# Designing a minibinder against histidinol-phosphatase

The surface our binder covers on histidinol-phosphatase from Mycobacterium is mostly helical, with aromatic and aliphatic side chains lying among acidic ones. The binder has 86 residues and meets this surface with its first and third helices. All structures here are computed, and every change in binding is a prediction rather than a measurement.

Target sequence: MTELGSASLSFSSLTGWAALGRRDRFLALTDAVWRVRAFGDFWSYCLVAEGAVDVAAEPEVSVWDLAALDILVREAGGTFTSLEGTPGPHGGSAVASNGVLHEGVLSRLSAE

Starting binder: SRERRIVARFINAGLKLVALIESEAEERAKRDPEAASRIRREARRLGRELEEMRERFEETGDYDEFKRDFMHVFSQLRENLRQLMQ

This is the structural model for those sequences.
Amino acid sequence: MTELGSASLSFSSLTGWAALGRRDRFLALTDAVWRVRAFGDFWSYCLVAEGAVDVAAEPEVSVWDLAALDILVREAGGTFTSLEGTPGPHGGSAVASNGVLHEGVLSRLSAE
Amino acid sequence: SRERRIVARFINAGLKLVALIESEAEERAKRDPEAASRIRREARRLGRELEEMRERFEETGDYDEFKRDFMHVFSQLRENLRQLMQ
Repeated sequence: MTELGSASLSFSSLTGWAALGRRDRFLALTDAVWRVRAFGDFWSYCLVAEGAVDVAAEPEVSVWDLAALDILVREAGGTFTSLEGTPGPHGGSAVASNGVLHEGVLSRLSAE
Repeated sequence: SRERRIVARFINAGLKLVALIESEAEERAKRDPEAASRIRREARRLGRELEEMRERFEETGDYDEFKRDFMHVFSQLRENLRQLMQ
């Protein structure tokens, strides 16, 4: 999957994005992708790991959840970072993807 | 098969998580030996459950069942560790 317009996105809820002041940026991402689902929780990242979903993102995640998600996504060949692009489980947030879309997703979710 | 390769990846990820949890238990061993023992027990339980899931998938080929079992095991692990780490 190489373009956001052909990508699918999974997330949990809008509440956490609003709490970070990133709700409008997240909604713009949902407008840019082909399909959006709110599968939520650990399931979104399992779907990325198996290739059923292209992008999953969470605005606030505990370190123990991040450690499990990081390992799962990376073992599946995906990319896992914080919203700031920090690799690994220490950034407080999660963005997972199956490839080249990752930087584009981070750019759309970043502060202006 | 594609499903077999994905299952192998999920199992490998789970085993790496077992190792991470065991390392956390070792870090805690002198500060809080009771918590370390409980954390280590959760790691061993995860390892056993991963092996059982792998064996069932090898016998049945049922990928949807594997995914449901994997999700359940990790949900239980997260809840148990959350309580132990507080």

Each mutant is made from the best design so far and compared with it. Mutations always belong to the binder.

## R2K and E24Y

The predicted effect of R2K and E24Y on affinity is negligible. Both lie in helix 1. R2 hydrogen-bonds to the backbone of target E50, which lysine only grazes. Y24 rests against target W64 as the glutamate does, while binder K16 and L20 gain contact with target I71 and W64, respectively. Either these changes matter little or they cancel. We keep the starting design.

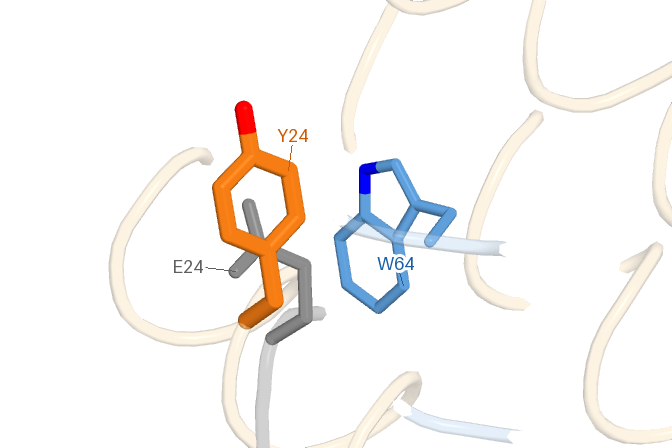
E24Y beside target W64, with the old side chain gray, the new one orange and target residues blue. Dashes in these pictures mark polar contacts in a single prediction; the description keeps to bonds found in a majority of the models.

## F10A, L20K and K67M

Benchmarked against the starting design, the mutant with F10A, L20K and K67M ranks lower for predicted binding. It cannot be placed reliably on the target, so we reason from the original contacts.

In helix 1, F10 lies against target A49 and L72, and L20 brushes target A67 and I71. In helix 3, K67 touches target W43 and forms a salt bridge with E50. Alanine removes a large hydrophobic ring, lysine brings charge near nonpolar residues, and methionine cannot form a salt bridge. Any of these could contribute, and none is kept.

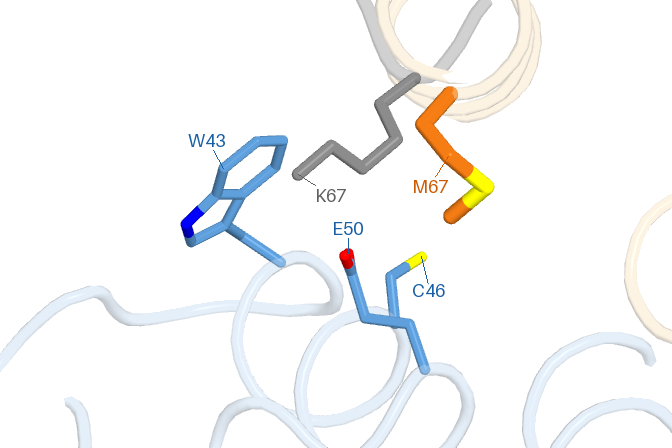
K67M with target W43, C46 and E50.

## E42R

Here the binder carries E42R, and it is predicted to outperform the starting design by a wide margin. Binder position 42 is in helix 2, where neither glutamate nor arginine makes lasting contact with the target. Elsewhere, binder F10 gains contact with target E50, F74 with L72, and R82 with W64. Binder E24 leaves target W64, and K67 leaves W43.

These shifts do not readily explain so large a gain. The charge reversal might suit the acidic target surface at a distance, or alter how the binder's helices settle together. This mutant becomes the best design so far.

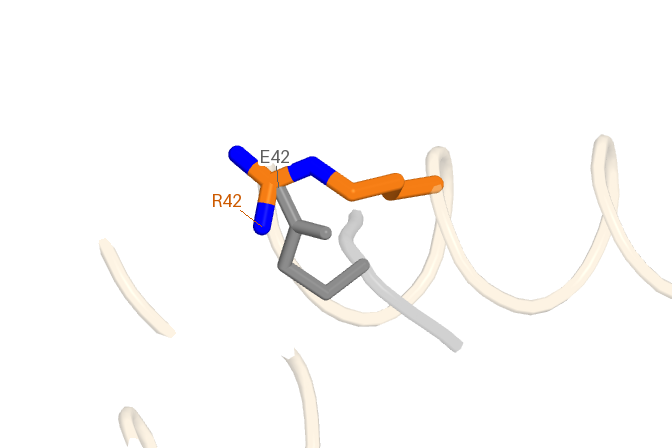
E42R, with no target residue close enough to be drawn.

## K67E and R78P

With K67E and R78P, predicted engagement of the target falls sharply, and no dependable bound arrangement emerges. Both original residues form salt bridges from helix 3: K67 with target E50, and R78 with target D65. R78 also leans on target F42 and A68.

Glutamate would face a like charge, while proline removes a positive charge and tends to break helices. Either could explain the loss, and both are discarded.

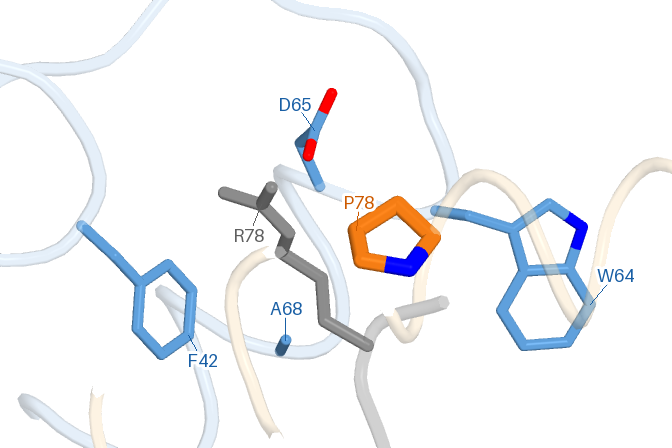
R78P with target F42, W64, D65 and A68.

## Q86I

The Q86I mutant is predicted to bind about as well as the best design so far. The binder's last residue sits just beyond helix 3 and touches target W64 as either glutamine or isoleucine. Extra hydrophobicity seems to add little here, perhaps because chain ends are mobile. Q86 stays.

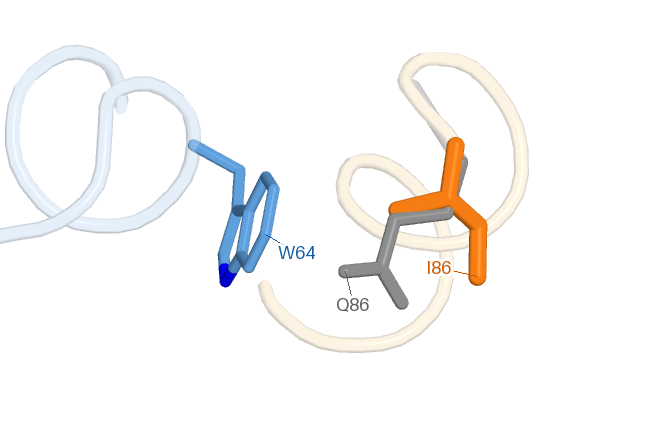
Q86I beside target W64.

## F10I, L17W and S75F

The predicted affinity with F10I, L17W and S75F trails far behind that of the best design so far. The mutant's position on the target is uncertain. Beforehand, binder F10 contacts target A49, E50 and L72, L17 in helix 1 meets target A68, and S75 in helix 3 meets target F42.

Isoleucine is hydrophobic but lacks the reach and flat face of phenylalanine, and the other mutations add considerable bulk. A gap, crowding or both may be responsible. We keep none of them.

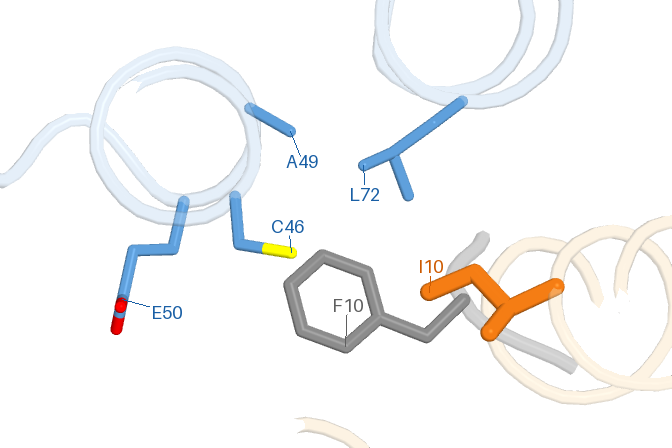
F10I with target C46, A49, E50 and L72.

## R9K and F74Y

The predicted effect of R9K and F74Y is beneficial. In helix 1, lysine preserves the arginine's contact with target A76, including a hydrogen bond to its backbone. In helix 3, Y74 retains the phenylalanine's contacts with target A68 and L72, reaches F42, and hydrogen-bonds to the backbone of A68. Binder F10 loses touch with target E50.

Tyrosine offers the same ring plus a hydroxyl, which can pair with a backbone carbonyl beside a hydrophobic patch. That is a plausible source of the gain, although the mutations are not tested separately. Both are carried forward.

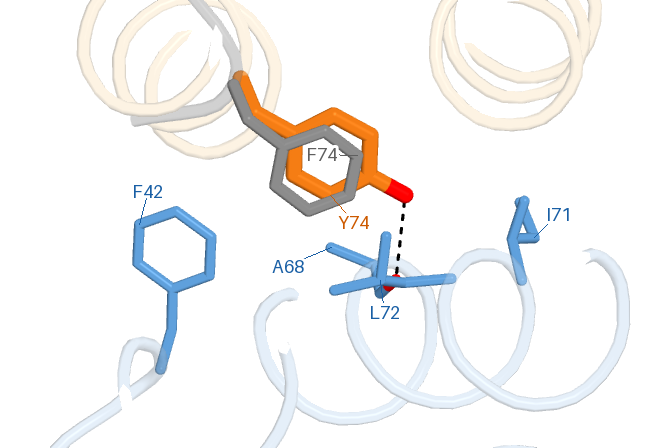
F74Y with target F42, A68, I71 and L72.

## R82K

Set against the best design so far, the R82K mutant ranks about equally for predicted binding. Near the end of helix 3, either side chain lies against target W64. Binder R78 meanwhile trades packing against target F42 for packing against D65. Both basic residues offer a long aliphatic stem to the tryptophan, which may make them interchangeable. R82 stays.

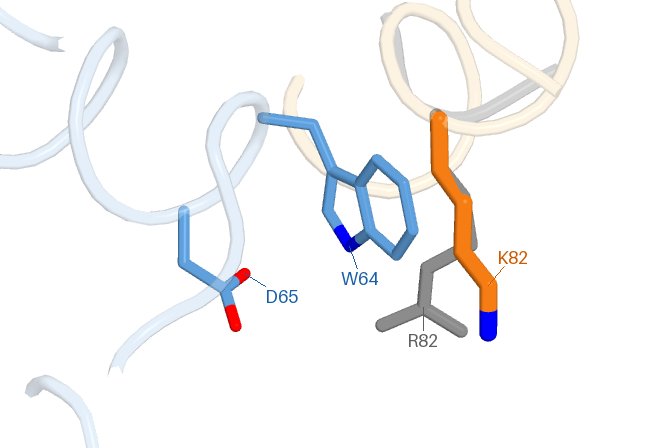
R82K with target W64 and D65.

## K67R, F70W and N80F

Carrying K67R, F70W and N80F, all in helix 3, the binder is predicted to outperform the best design so far. R67 keeps the salt bridge with target E50 and now also packs against that residue. Where F70 meets target L72, the broader W70 spans F42, C46 and L72. Position 80 has no persistent target contact before or after. Binder K9 gains contact with target E75, and F10 regains E50.

Fuller coverage of the hydrophobic patch and a closer fit around the glutamate could both help, but we cannot apportion the credit. All three mutations are carried forward.

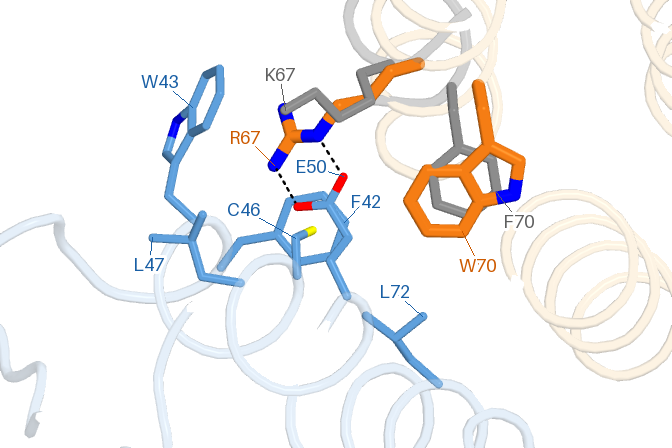
K67R and F70W with target F42, W43, C46, L47, E50 and L72.

## L81I, R82M and Q86E

Predicted engagement drops steeply with L81I, R82M and Q86E. The original residues, at the end of helix 3 and just beyond, all touch target W64. I81 and E86 no longer hold that contact, while M82 keeps it and also meets target D65. Binder W70 loses target F42 and M85 loses V63, though S75 gains F42.

The likely cost is poorer coverage of W64, perhaps compounded by a more negative binder tip near the acidic D65. These mutations are dropped.

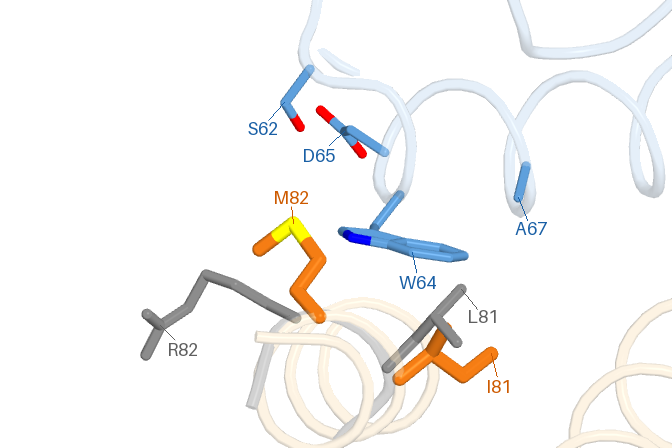
R82M and L81I with target S62, W64, D65 and A67.

## R2H, W70F and Y74F

The mutant with R2H, W70F and Y74F is predicted to bind worse than the best design so far. H2 lacks the hydrogen bond to the backbone of target E50. F70 retains target L72 but loses F42 and C46, and F74 loses both target F42 and the hydrogen bond to A68.

The earlier R2K mutant gives up the same bond to E50 without a net penalty, so the two aromatic reversions are the likelier cause. We retain R2, W70 and Y74.

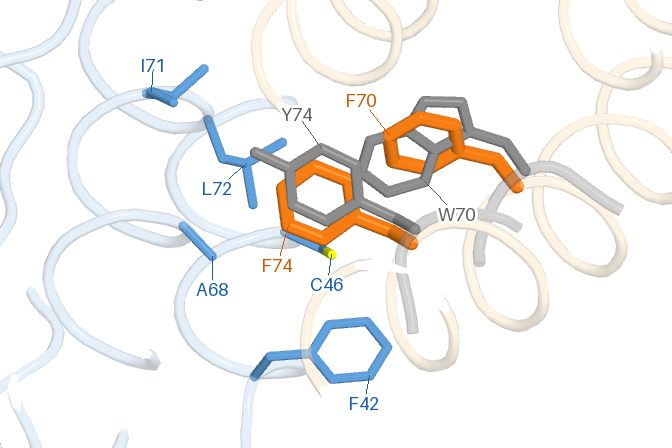
Y74F and W70F with target F42, C46, A68, I71 and L72.

## W70N and M71V

The affinity expected with W70N and M71V falls well short of the best design so far, and the complex cannot be modelled with confidence. Binder W70 and M71 together cover target F42, W43, C46 and L72. Asparagine is small and polar, and valine is shorter than methionine and less suited to a helix. The pair probably leaves this hydrophobic patch poorly covered, and is not kept.

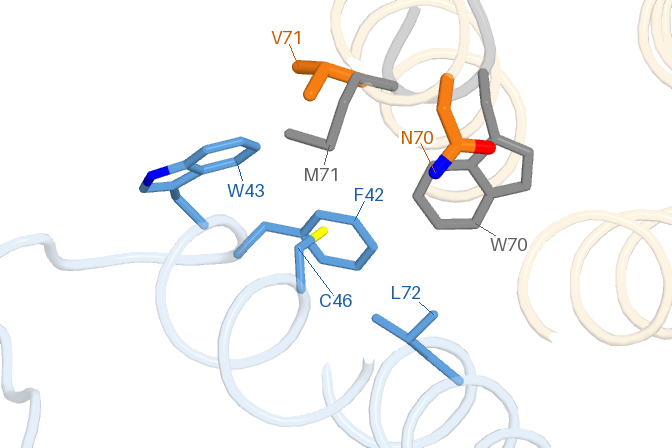
M71V and W70N with target F42, W43, C46 and L72.

## A13L, L17N and S75N

The predicted effect of A13L, L17N and S75N is strongly detrimental, with no reliable placement on the target. In helix 1, A13 sits against target L72 and E75, and L17 against target I71. Binder S75 only skims target F42.

An alanine in direct contact suggests a close approach with little room for leucine. Asparagine at 17 would also put a polar group against a nonpolar one. These explanations remain inferences, and the mutant is set aside.

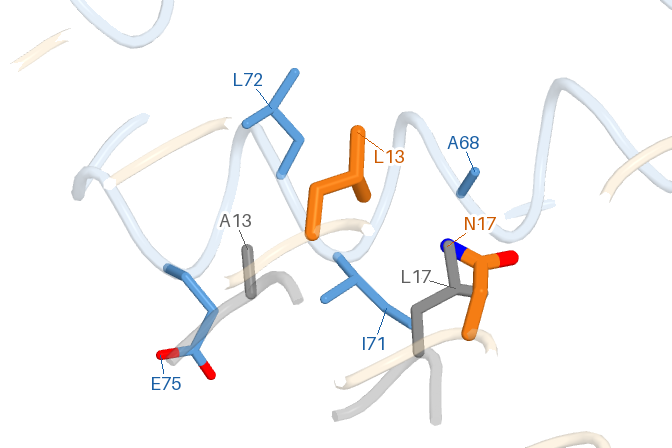
A13L and L17N with target A68, I71, L72 and E75.

## F10N and M71S

Compared with the best design so far, the mutant with F10N and M71S ranks much lower for predicted binding. Its bound arrangement is unresolved. Binder F10 covers target A49, E50 and L72, while M71 covers target F42, W43 and C46. Smaller polar replacements presumably weaken the hydrophobic contact of both binding helices at once. Neither is adopted.

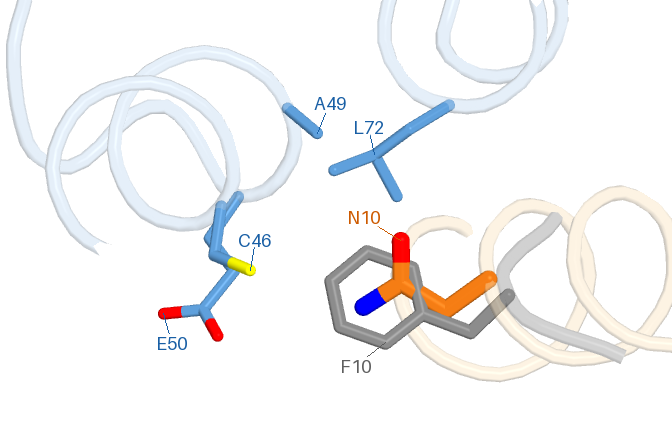
F10N with target C46, A49, E50 and L72.

## K9S and F10K

With K9S and F10K, the binder is predicted to underperform the best design so far by a wide margin, and it finds no convincing position. Binder K9 reaches target E75 and A76, hydrogen-bonding to the latter's backbone, and serine is probably too short to do so. Lysine at 10 might pair with target E50, but would replace the ring against A49 and L72 with a flexible, charged chain. Both mutations are discarded.

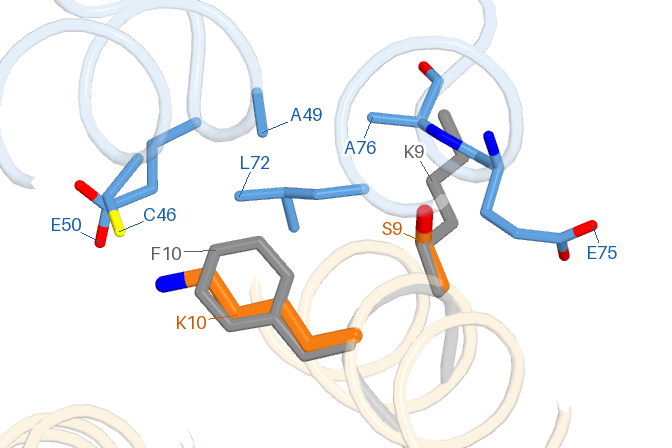
F10K and K9S, laid onto the earlier design's pose, with target C46, A49, E50, L72, E75 and A76.

## S75T

Predicted engagement is essentially unchanged by S75T. Serine and threonine at this helix 3 position both make only glancing contact with target F42, so the extra methyl group apparently neither fills useful space nor clashes. S75 stays.

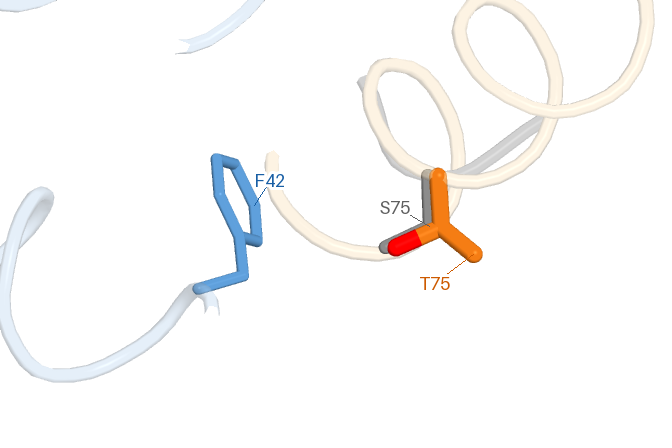
S75T beside target F42.

## R2T, L17K and L20P

The mutant with R2T, L17K and L20P is predicted to bind far worse than the best design so far, and its placement is unreliable. Threonine is unlikely to reach the backbone of target E50 as R2 does, though that bond has seemed dispensable. Lysine replaces the leucine against target I71 with a charged residue. L20 has only slight contact with target A67 and I71, but proline there could distort helix 1. None is retained.

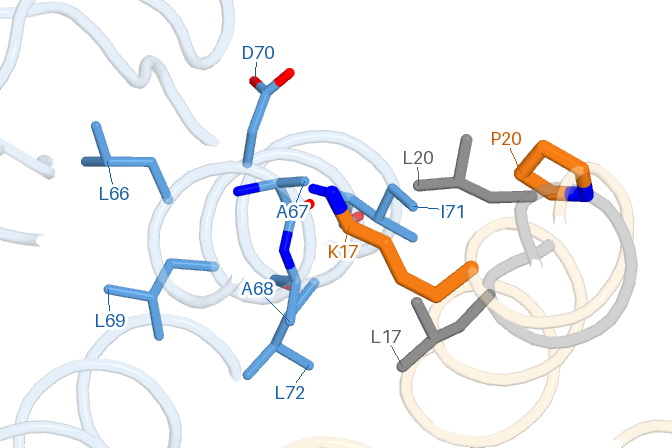
L17K and L20P, laid onto the earlier design's pose, with target residues including A67, A68, I71 and L72.

## The final design

The best design overall carries R9K, E42R, K67R, F70W, F74Y and N80F. It is predicted to bind far better than the starting design, and its interface is modelled with confidence.

Final binder: SRERRIVAKFINAGLKLVALIESEAEERAKRDPEAASRIRRRARRLGRELEEMRERFEETGDYDEFRRDWMHVYSQLREFLRQLMQ

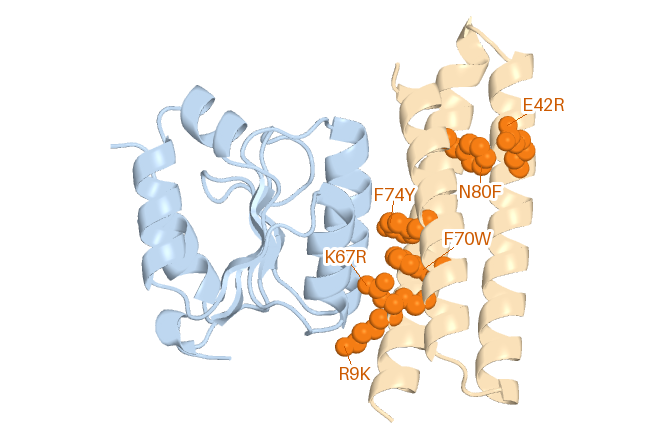
The final complex, with the target pale blue, the binder pale orange and side chains that differ from the start as orange spheres.

## What this target wants from a binder

The predictions favor large hydrophobic side chains over target F42, W43, C46, A49 and L72, supplied by binder F10, W70, M71 and Y74, whose hydroxyl can also bond to the backbone of target A68. Beside them, they favor a small residue at binder 13 and leucine at 17. Binder L81, R82, M85 and Q86 cover target W64, with lysine tolerated at 82 and isoleucine at 86.

Around this core, the preferred designs pair positive with negative charge: binder R67 with target E50, R78 with D65, and K16 with E75. A long basic side chain at binder 9 reaches target A76. Arginine is also favored over glutamate at binder 42, away from the interface, for reasons the contacts leave open.

The predictions argue against shrinking the hydrophobic core or making it polar, adding bulk at close contacts, removing the salt bridges, uncovering target W64, and putting proline in the binding helices. Most of these lessons come from combined mutations, so the evidence is firmer for groups of positions than for any single residue.